Editing a minibinder against the acetylase RimI

The target is ribosomal protein S18 acetylase RimI from Myroides: MTIRNAVSADIPQLQLIYQQQFQALQAYQPDYFKADLPAIDFLQETIDADDCEFIIAEDKGIIIGMVALFIEETLPYECFVPHRYLNFADIYVVPSYRNQAIGRQLIAEVKRWAATKKVDYIELLVLKQNVQAYELYLREAFEPVHTVMRYTIK

The starting minibinder, which is the first reference: GLKPNSDEWVEKFLPYFLDFFLKKPKKEVKRRFRRVLFRGERRGEDWSDELWEALREIVAVAESVDDEEFERLLRKLLLHIIRAMFKKYFN

Co-folded model of the target and the binder:
Amino acid sequence: MTIRNAVSADIPQLQLIYQQQFQALQAYQPDYFKADLPAIDFLQETIDADDCEFIIAEDKGIIIGMVALFIEETLPYECFVPHRYLNFADIYVVPSYRNQAIGRQLIAEVKRWAATKKVDYIELLVLKQNVQAYELYLREAFEPVHTVMRYTIK
Amino acid sequence: GLKPNSDEWVEKFLPYFLDFFLKKPKKEVKRRFRRVLFRGERRGEDWSDELWEALREIVAVAESVDDEEFERLLRKLLLHIIRAMFKKYFN
């Protein structure tokens, strides 16, 4: 198993692993997530740009895990202190490879990548139902900073 | 309670948003809004048809139009983004 930055040749497998991740999100919150294939031009643009990255875990030529990283800036609201930060937007490990510390190894690579990019912090969102991921992030020194709460109108 | 109308909200914030994005190369602006479009599609956002159209338009043409037309498209997009944010904060 190796961890590396994605290249254009990885795009077909990236589409498929992203669809699995969308399906997992949809299973947690079926009213709020769709399970579609990402557009190829979105994947290619992300691979090509210096301010974003896909990092993958590969076993014998098969992508078994991925993360999606985007450098972003806080929007210019008067009430926000400006920050440049890493949006740790997506992480997924294929179910048959879970509980083998691959998620922790991917997070270690995210932290290493962030260190080269002069960002103020790494930020992620985790769904309430994904307790195992939440606990992993706590062990990896992430702390909760806000919660989104919803009251549904029937 | 009284709430501000969306036109007052747009007038207040549009210059700051426009200045923020116009300082950036068109390619970078296109890339940023392509990410917004991708996340919105993934999350099934209930944005207005006008917001969806403005996002798709600027992503499609940002690098092929002149600076004057780019600013027009960007202003249109930001107007709808700021209105969407107004609804979230005030209703």

All structures and effects described here are computed predictions, not measurements.

Step 1 introduces Arg31Met + Glu41Asp into the binder, and predicted affinity stays about the same. In the reference, Arg31 of helix 2 lies against the target's Ala49 and forms a salt bridge with its Asp51, while Glu41 only grazes the target's Lys34. The variant cannot be placed reliably, so it is unclear why giving up the positive charge costs nothing. Neither edit is kept.

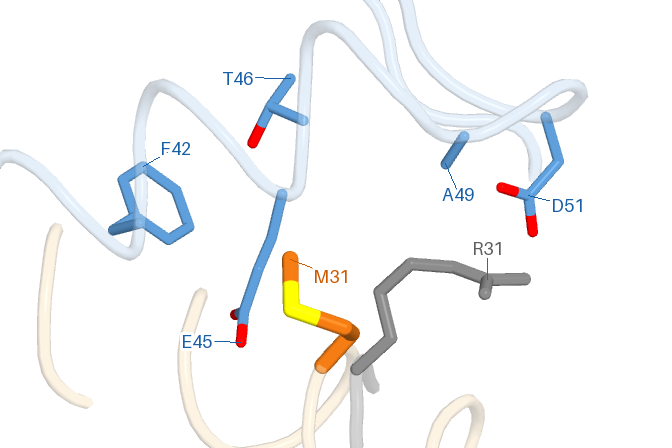
Arg31Met is shown near target Glu45, Ala49 and Asp51, with the old side chain gray, the new one orange and target residues blue. Dashes in these pictures mark polar contacts in a single prediction; the text goes by what most predictions agree on, which may be fewer bonds.

Step 2 makes Arg32Val + Arg35Lys + Glu41His, all in helix 2, and predicted affinity decreases. Beforehand, Arg32 hydrogen-bonds to the backbone of target Glu73, and Arg35 rests on target Phe70. The variant's position on the target is uncertain, and the loss cannot be assigned to any one edit. The reference stands.

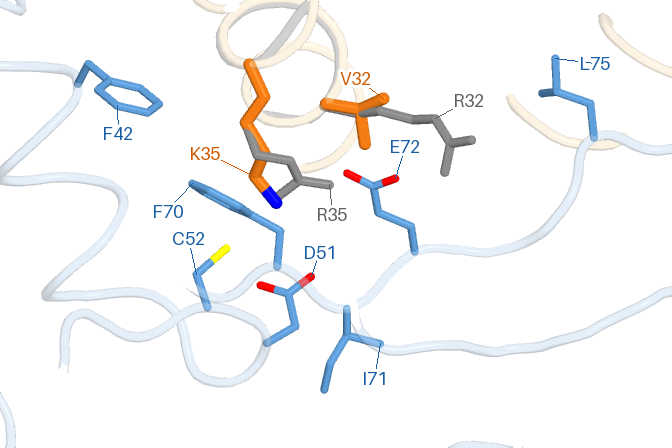
Arg35Lys and Arg32Val are shown with target Phe42, Phe70, Glu72 and Leu75.

In step 3, Phe20Gly is predicted to be damaging. The Phe20 ring, on binder helix 1, covers the target's Glu73 and Pro76. No dependable structure of the new complex emerges, but glycine removes that packing surface and tends to loosen helices, either of which could explain the loss. Phe20 stays.

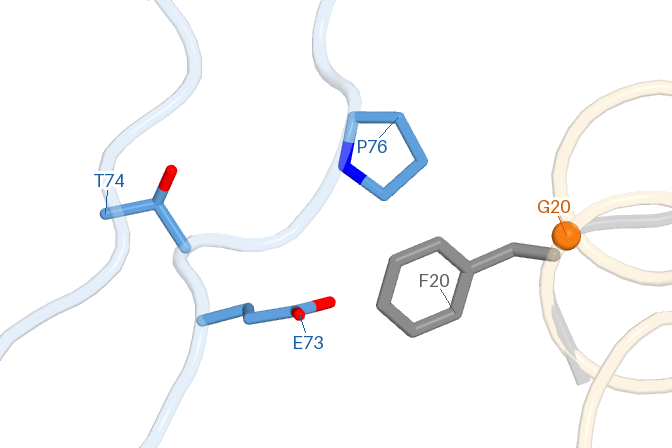
Phe20Gly is shown beside target Glu73, Thr74 and Pro76.

Step 4 tries Arg32Phe, which is predicted to be tolerated. The hydrogen bond to the backbone of target Glu73 gives way to a glancing contact with target Leu75. Elsewhere, binder Arg35 gains a salt bridge with target Glu72, and binder Arg42 reaches target Leu25. Either the old bond matters little or these gains offset it. The edit is not carried forward.

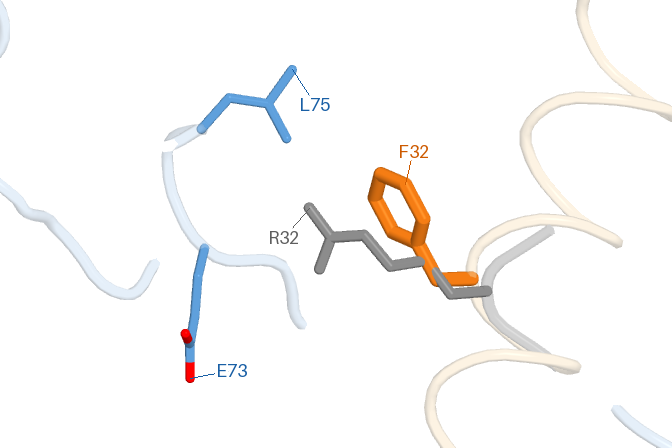
Arg32Phe is shown with target Glu73 and Leu75.

Step 5 combines Tyr16Arg + Arg39Tyr, and predicted affinity increases greatly. On helix 1, Tyr16 hydrogen-bonds to target Glu78, whereas Arg16 lies along that residue and bonds to the backbone of target Pro76. On helix 2, Arg39 forms a salt bridge with target Glu72. Tyr39 instead settles among the target's Phe22, Phe70, Ala89 and Asp90, hydrogen-bonding to its Tyr18 and Asp90.

Tyrosine plausibly suits this pocket because it offers a ring to the nonpolar walls and a hydroxyl to the polar groups. Binder Arg35 takes over the pairing with target Glu72, and binder Arg42 trades its salt bridge with target Asp90 for a bond to the backbone of target Asp36. Neither edit is tested alone, and both enter the new reference.

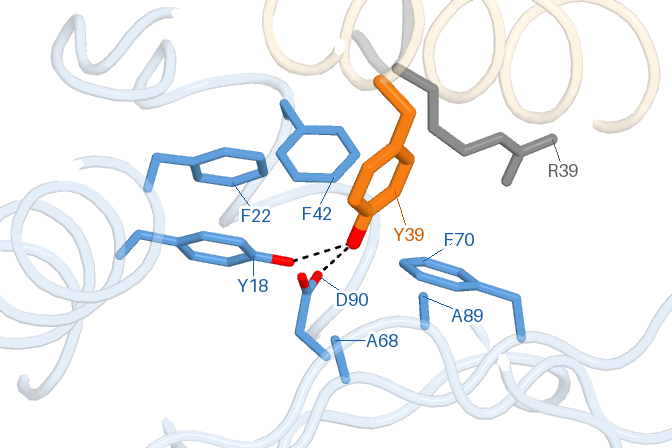
Arg39Tyr is shown among target Tyr18, Phe22, Phe70, Ala89 and Asp90.

With Phe13Glu in step 6, predicted affinity increases. Phe13, on helix 1, leans on the target's Tyr77 and Glu78. Glu13 keeps the Tyr77 contact and adds a hydrogen bond to the Glu78 backbone, although this brings negative charges close together. Binder Arg16 also gains packing on target Pro76, and binder Phe86 on target Cys79. A polar side chain may suit this spot well enough to outweigh the repulsion. Glu13 joins the reference.

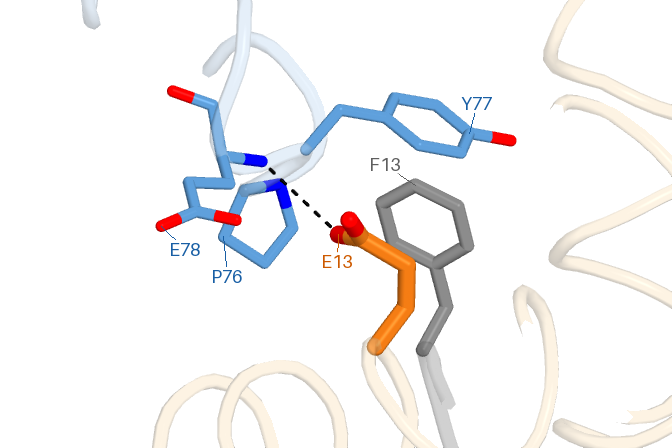
Phe13Glu is shown beside target Pro76, Tyr77 and Glu78.

Step 7, Glu13Val + Arg35Phe + Tyr39Val, is predicted to be severely damaging. Neither valine keeps a lasting hold on the target, so the hydrogen bonds and packing of Glu13 and Tyr39 vanish. Phe35 meets the target's Phe42, Phe70 and Ala89 but cannot replace the salt bridge to its Glu72. Vacating the pocket around binder Tyr39 is a likely contributor, though the edits are not separated. All are dropped.

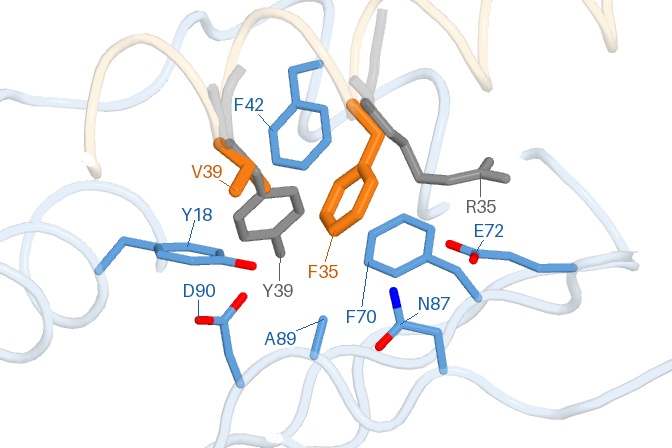
Arg35Phe and Tyr39Val are shown with target Tyr18, Phe42, Phe70, Glu72 and Asp90.

Step 8 makes Arg35Ser alone, and predicted affinity decreases. Arg35 stretches across target Phe70 to pair with target Glu72, while the short serine only brushes the target's Phe42 and Phe70. New packing by binder Arg34 and Tyr39 does not make up the difference. This position appears to need both reach and positive charge, and the reference keeps its arginine.

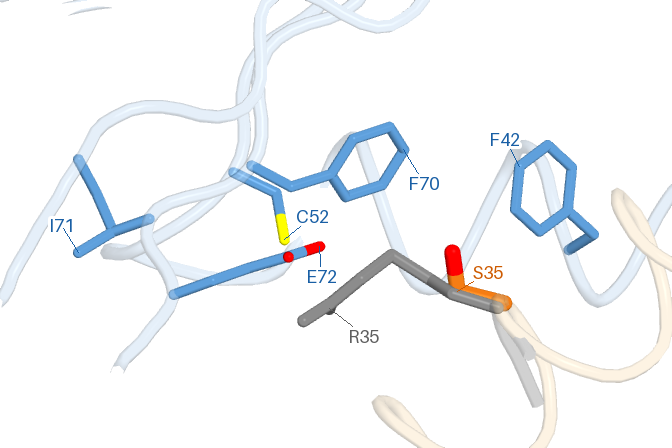
Arg35Ser is shown near target Phe42, Phe70 and Glu72.

In step 9, Arg32Tyr + Ile81Phe + Phe86Gly is predicted to be advantageous. Tyr32 gives up the bond to target Glu73 and makes only faint contacts. On helix 4, Ile81 scarcely reaches target Tyr77, whereas the larger Phe81 packs against target Leu75. Gly86 retains a backbone hydrogen bond to target Tyr77 but loses the ring that lay on the target's Tyr77, Cys79 and Phe80. Binder Phe90 now reaches that tyrosine, perhaps using the freed space. No single edit can take the credit, and all three pass into the reference.

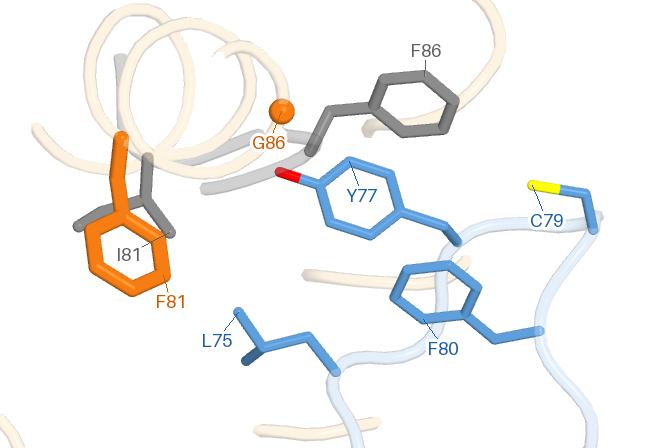
Phe86Gly and Ile81Phe are shown with target Leu75, Tyr77, Cys79 and Phe80.

Step 10, Arg16His, leaves predicted affinity essentially unchanged. The shorter histidine loses the bond to the backbone of target Pro76 and only skims the target's Pro76 and Glu78. The contacts of Arg16 therefore seem dispensable here, which hints that Tyr39 matters more in step 5. The reference is unchanged.

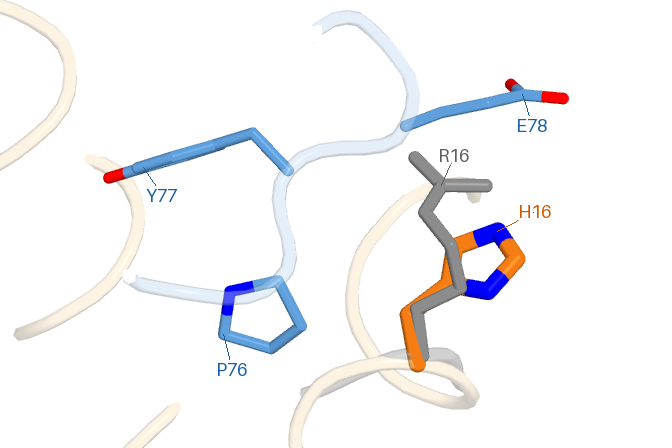
Arg16His is shown beside target Pro76, Tyr77 and Glu78.

Step 11 pairs Phe20Tyr + Arg35His, and predicted affinity decreases. Tyr20 preserves the packing on the target's Glu73 and Pro76 and adds a hydrogen bond to that glutamate. His35 touches the target's Phe42 and Phe70 and bonds to its Thr46, but the salt bridge to target Glu72 is gone. That loss would fit the serine result, although Tyr20 may also contribute. Neither edit is retained.

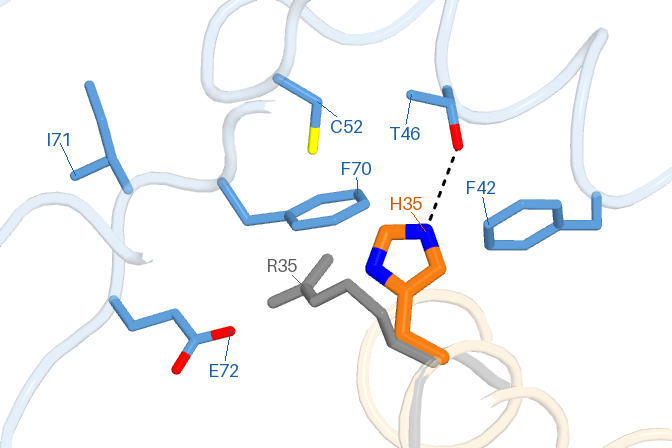
Arg35His is shown with target Phe42, Thr46, Phe70 and Glu72.

Gly44Glu, in step 12, is predicted to be tolerated. Gly44 sits in the loop after helix 2, where its backbone hydrogen-bonds to that of target Tyr32. Glu44 instead lies against the target's Tyr32 and Lys34. The exchange appears roughly even, and the reference keeps glycine.

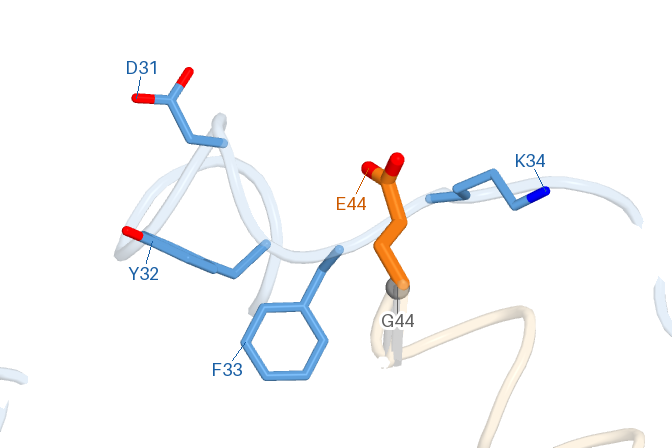
Gly44Glu is shown near target Tyr32, Phe33 and Lys34.

Step 13 brings Tyr39Trp + Phe81Ile + Phe90Gly, and predicted affinity decreases sharply. Trp39 contacts the target's Phe22, Leu25 and Asp90 but lacks the hydrogen bonds of Tyr39 and its packing on target Phe70 and Ala89, suggesting that a bulkier ring fits poorly. Ile81 loses target Leu75, and Gly90 lets go of the target's Tyr77, Cys79 and Phe80. With separate patches disturbed together, each edit's share is unknown. The variant is set aside.

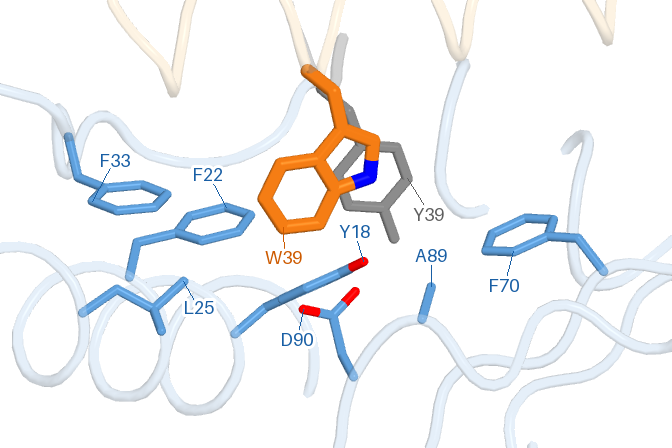
Tyr39Trp is shown among target Tyr18, Phe22, Leu25, Phe70 and Asp90.

After Lys3Glu + Glu13Asn in step 14, predicted affinity holds level. Binder position 3 makes no stable target contact with either side chain. Asn13 only lightly touches the target's Pro76, Tyr77 and Glu78, shedding both the hydrogen bond and the charge repulsion of Glu13. These changes may cancel, so glutamate itself does not seem essential. The reference stays as it is.

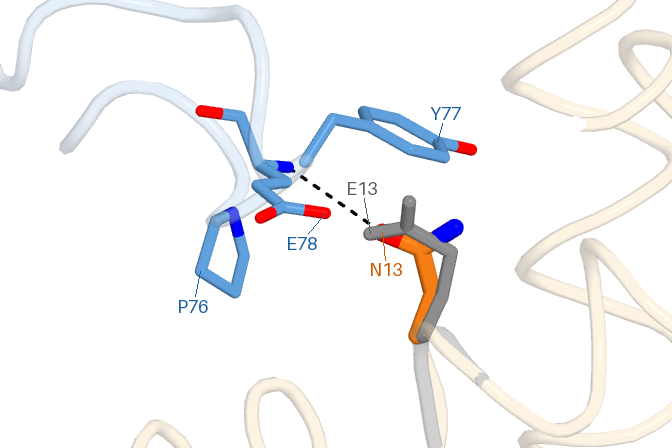
Glu13Asn is shown beside target Pro76, Tyr77 and Glu78.

Step 15 tests Arg34Leu on helix 2, and the edit is predicted to be tolerated. Arg34 rests on the target's Phe42 and Glu45 and forms a salt bridge with the latter. Leu34 loses the bridge but packs against both residues and target Asp41, so nonpolar contact may be enough here. The edit is not adopted.

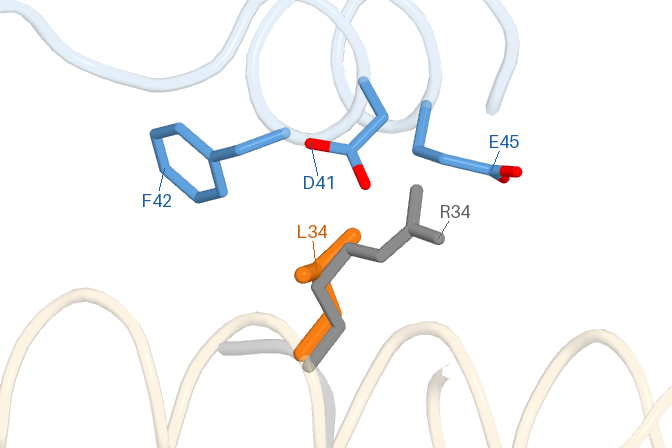
Arg34Leu is shown with target Asp41, Phe42 and Glu45.

Step 16 applies Arg31Lys + Phe81Val + Gly86Leu, which is predicted to be strongly damaging. Lys31 keeps the salt bridge with target Asp51 but no longer touches target Ala49. Val81 loses the packing on target Leu75. Leu86 presses on target Tyr77, while the backbone hydrogen bond to that tyrosine and its contact with binder Phe90 both disappear. Since position 31 accepts methionine in step 1, the helix 4 edits are the likelier cause. None of the edits is kept.

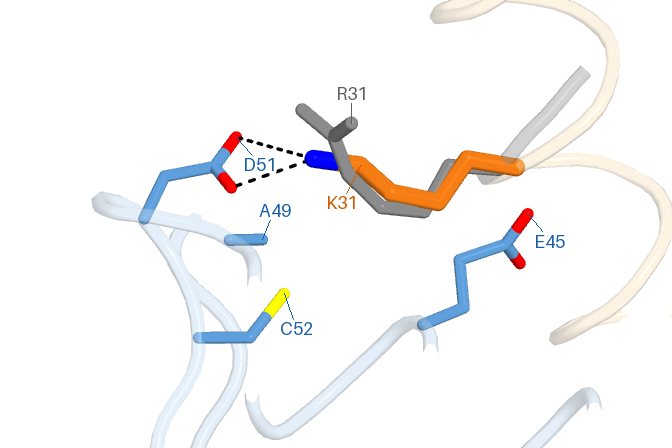
Arg31Lys is shown near target Glu45, Ala49 and Asp51.

The best design overall is the reference from step 9, whose predicted affinity is far above that of the start and whose interface is modelled with confidence. It carries Phe13Glu + Tyr16Arg + Arg32Tyr + Arg39Tyr + Ile81Phe + Phe86Gly.

Its sequence is: GLKPNSDEWVEKELPRFLDFFLKKPKKEVKRYFRRVLFYGERRGEDWSDELWEALREIVAVAESVDDEEFERLLRKLLLHFIRAMGKKYFN

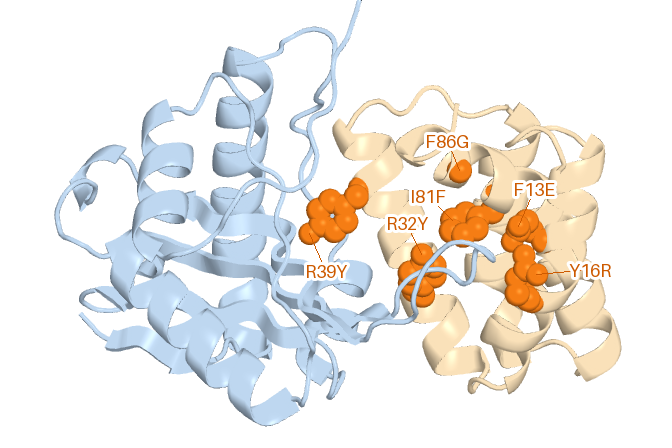
The whole final complex is shown with the target pale blue, the binder pale orange and side chains that differ from the start as orange spheres.

The predictions favor a binder that holds two regions of RimI. Helix 2 covers the aromatic surface formed by the target's Tyr18, Phe22, Phe42 and Phe70. Alongside binder Phe38, which is never varied, the preferred residues are tyrosine at position 39, combining packing with hydrogen bonds, and arginine at position 35, reaching across target Phe70 to target Glu72.

Along the target's stretch from Glu73 to Phe80, the predictions favor aromatic packing from binder Phe20, Phe81 and Phe90, with glycine at position 86 and a polar residue such as glutamate or asparagine at position 13. The evidence for positions 39, 81, 86 and 90 comes only from combined edits. Binder positions 16, 31, 32, 34 and 44 each accept a substitution with little predicted effect.

The clearest things to avoid are removing the ring at binder position 20 and shortening Arg35. Valine or tryptophan at 39, smaller branched residues at 81, leucine at 86 and glycine at 90 all occur in variants with large predicted losses.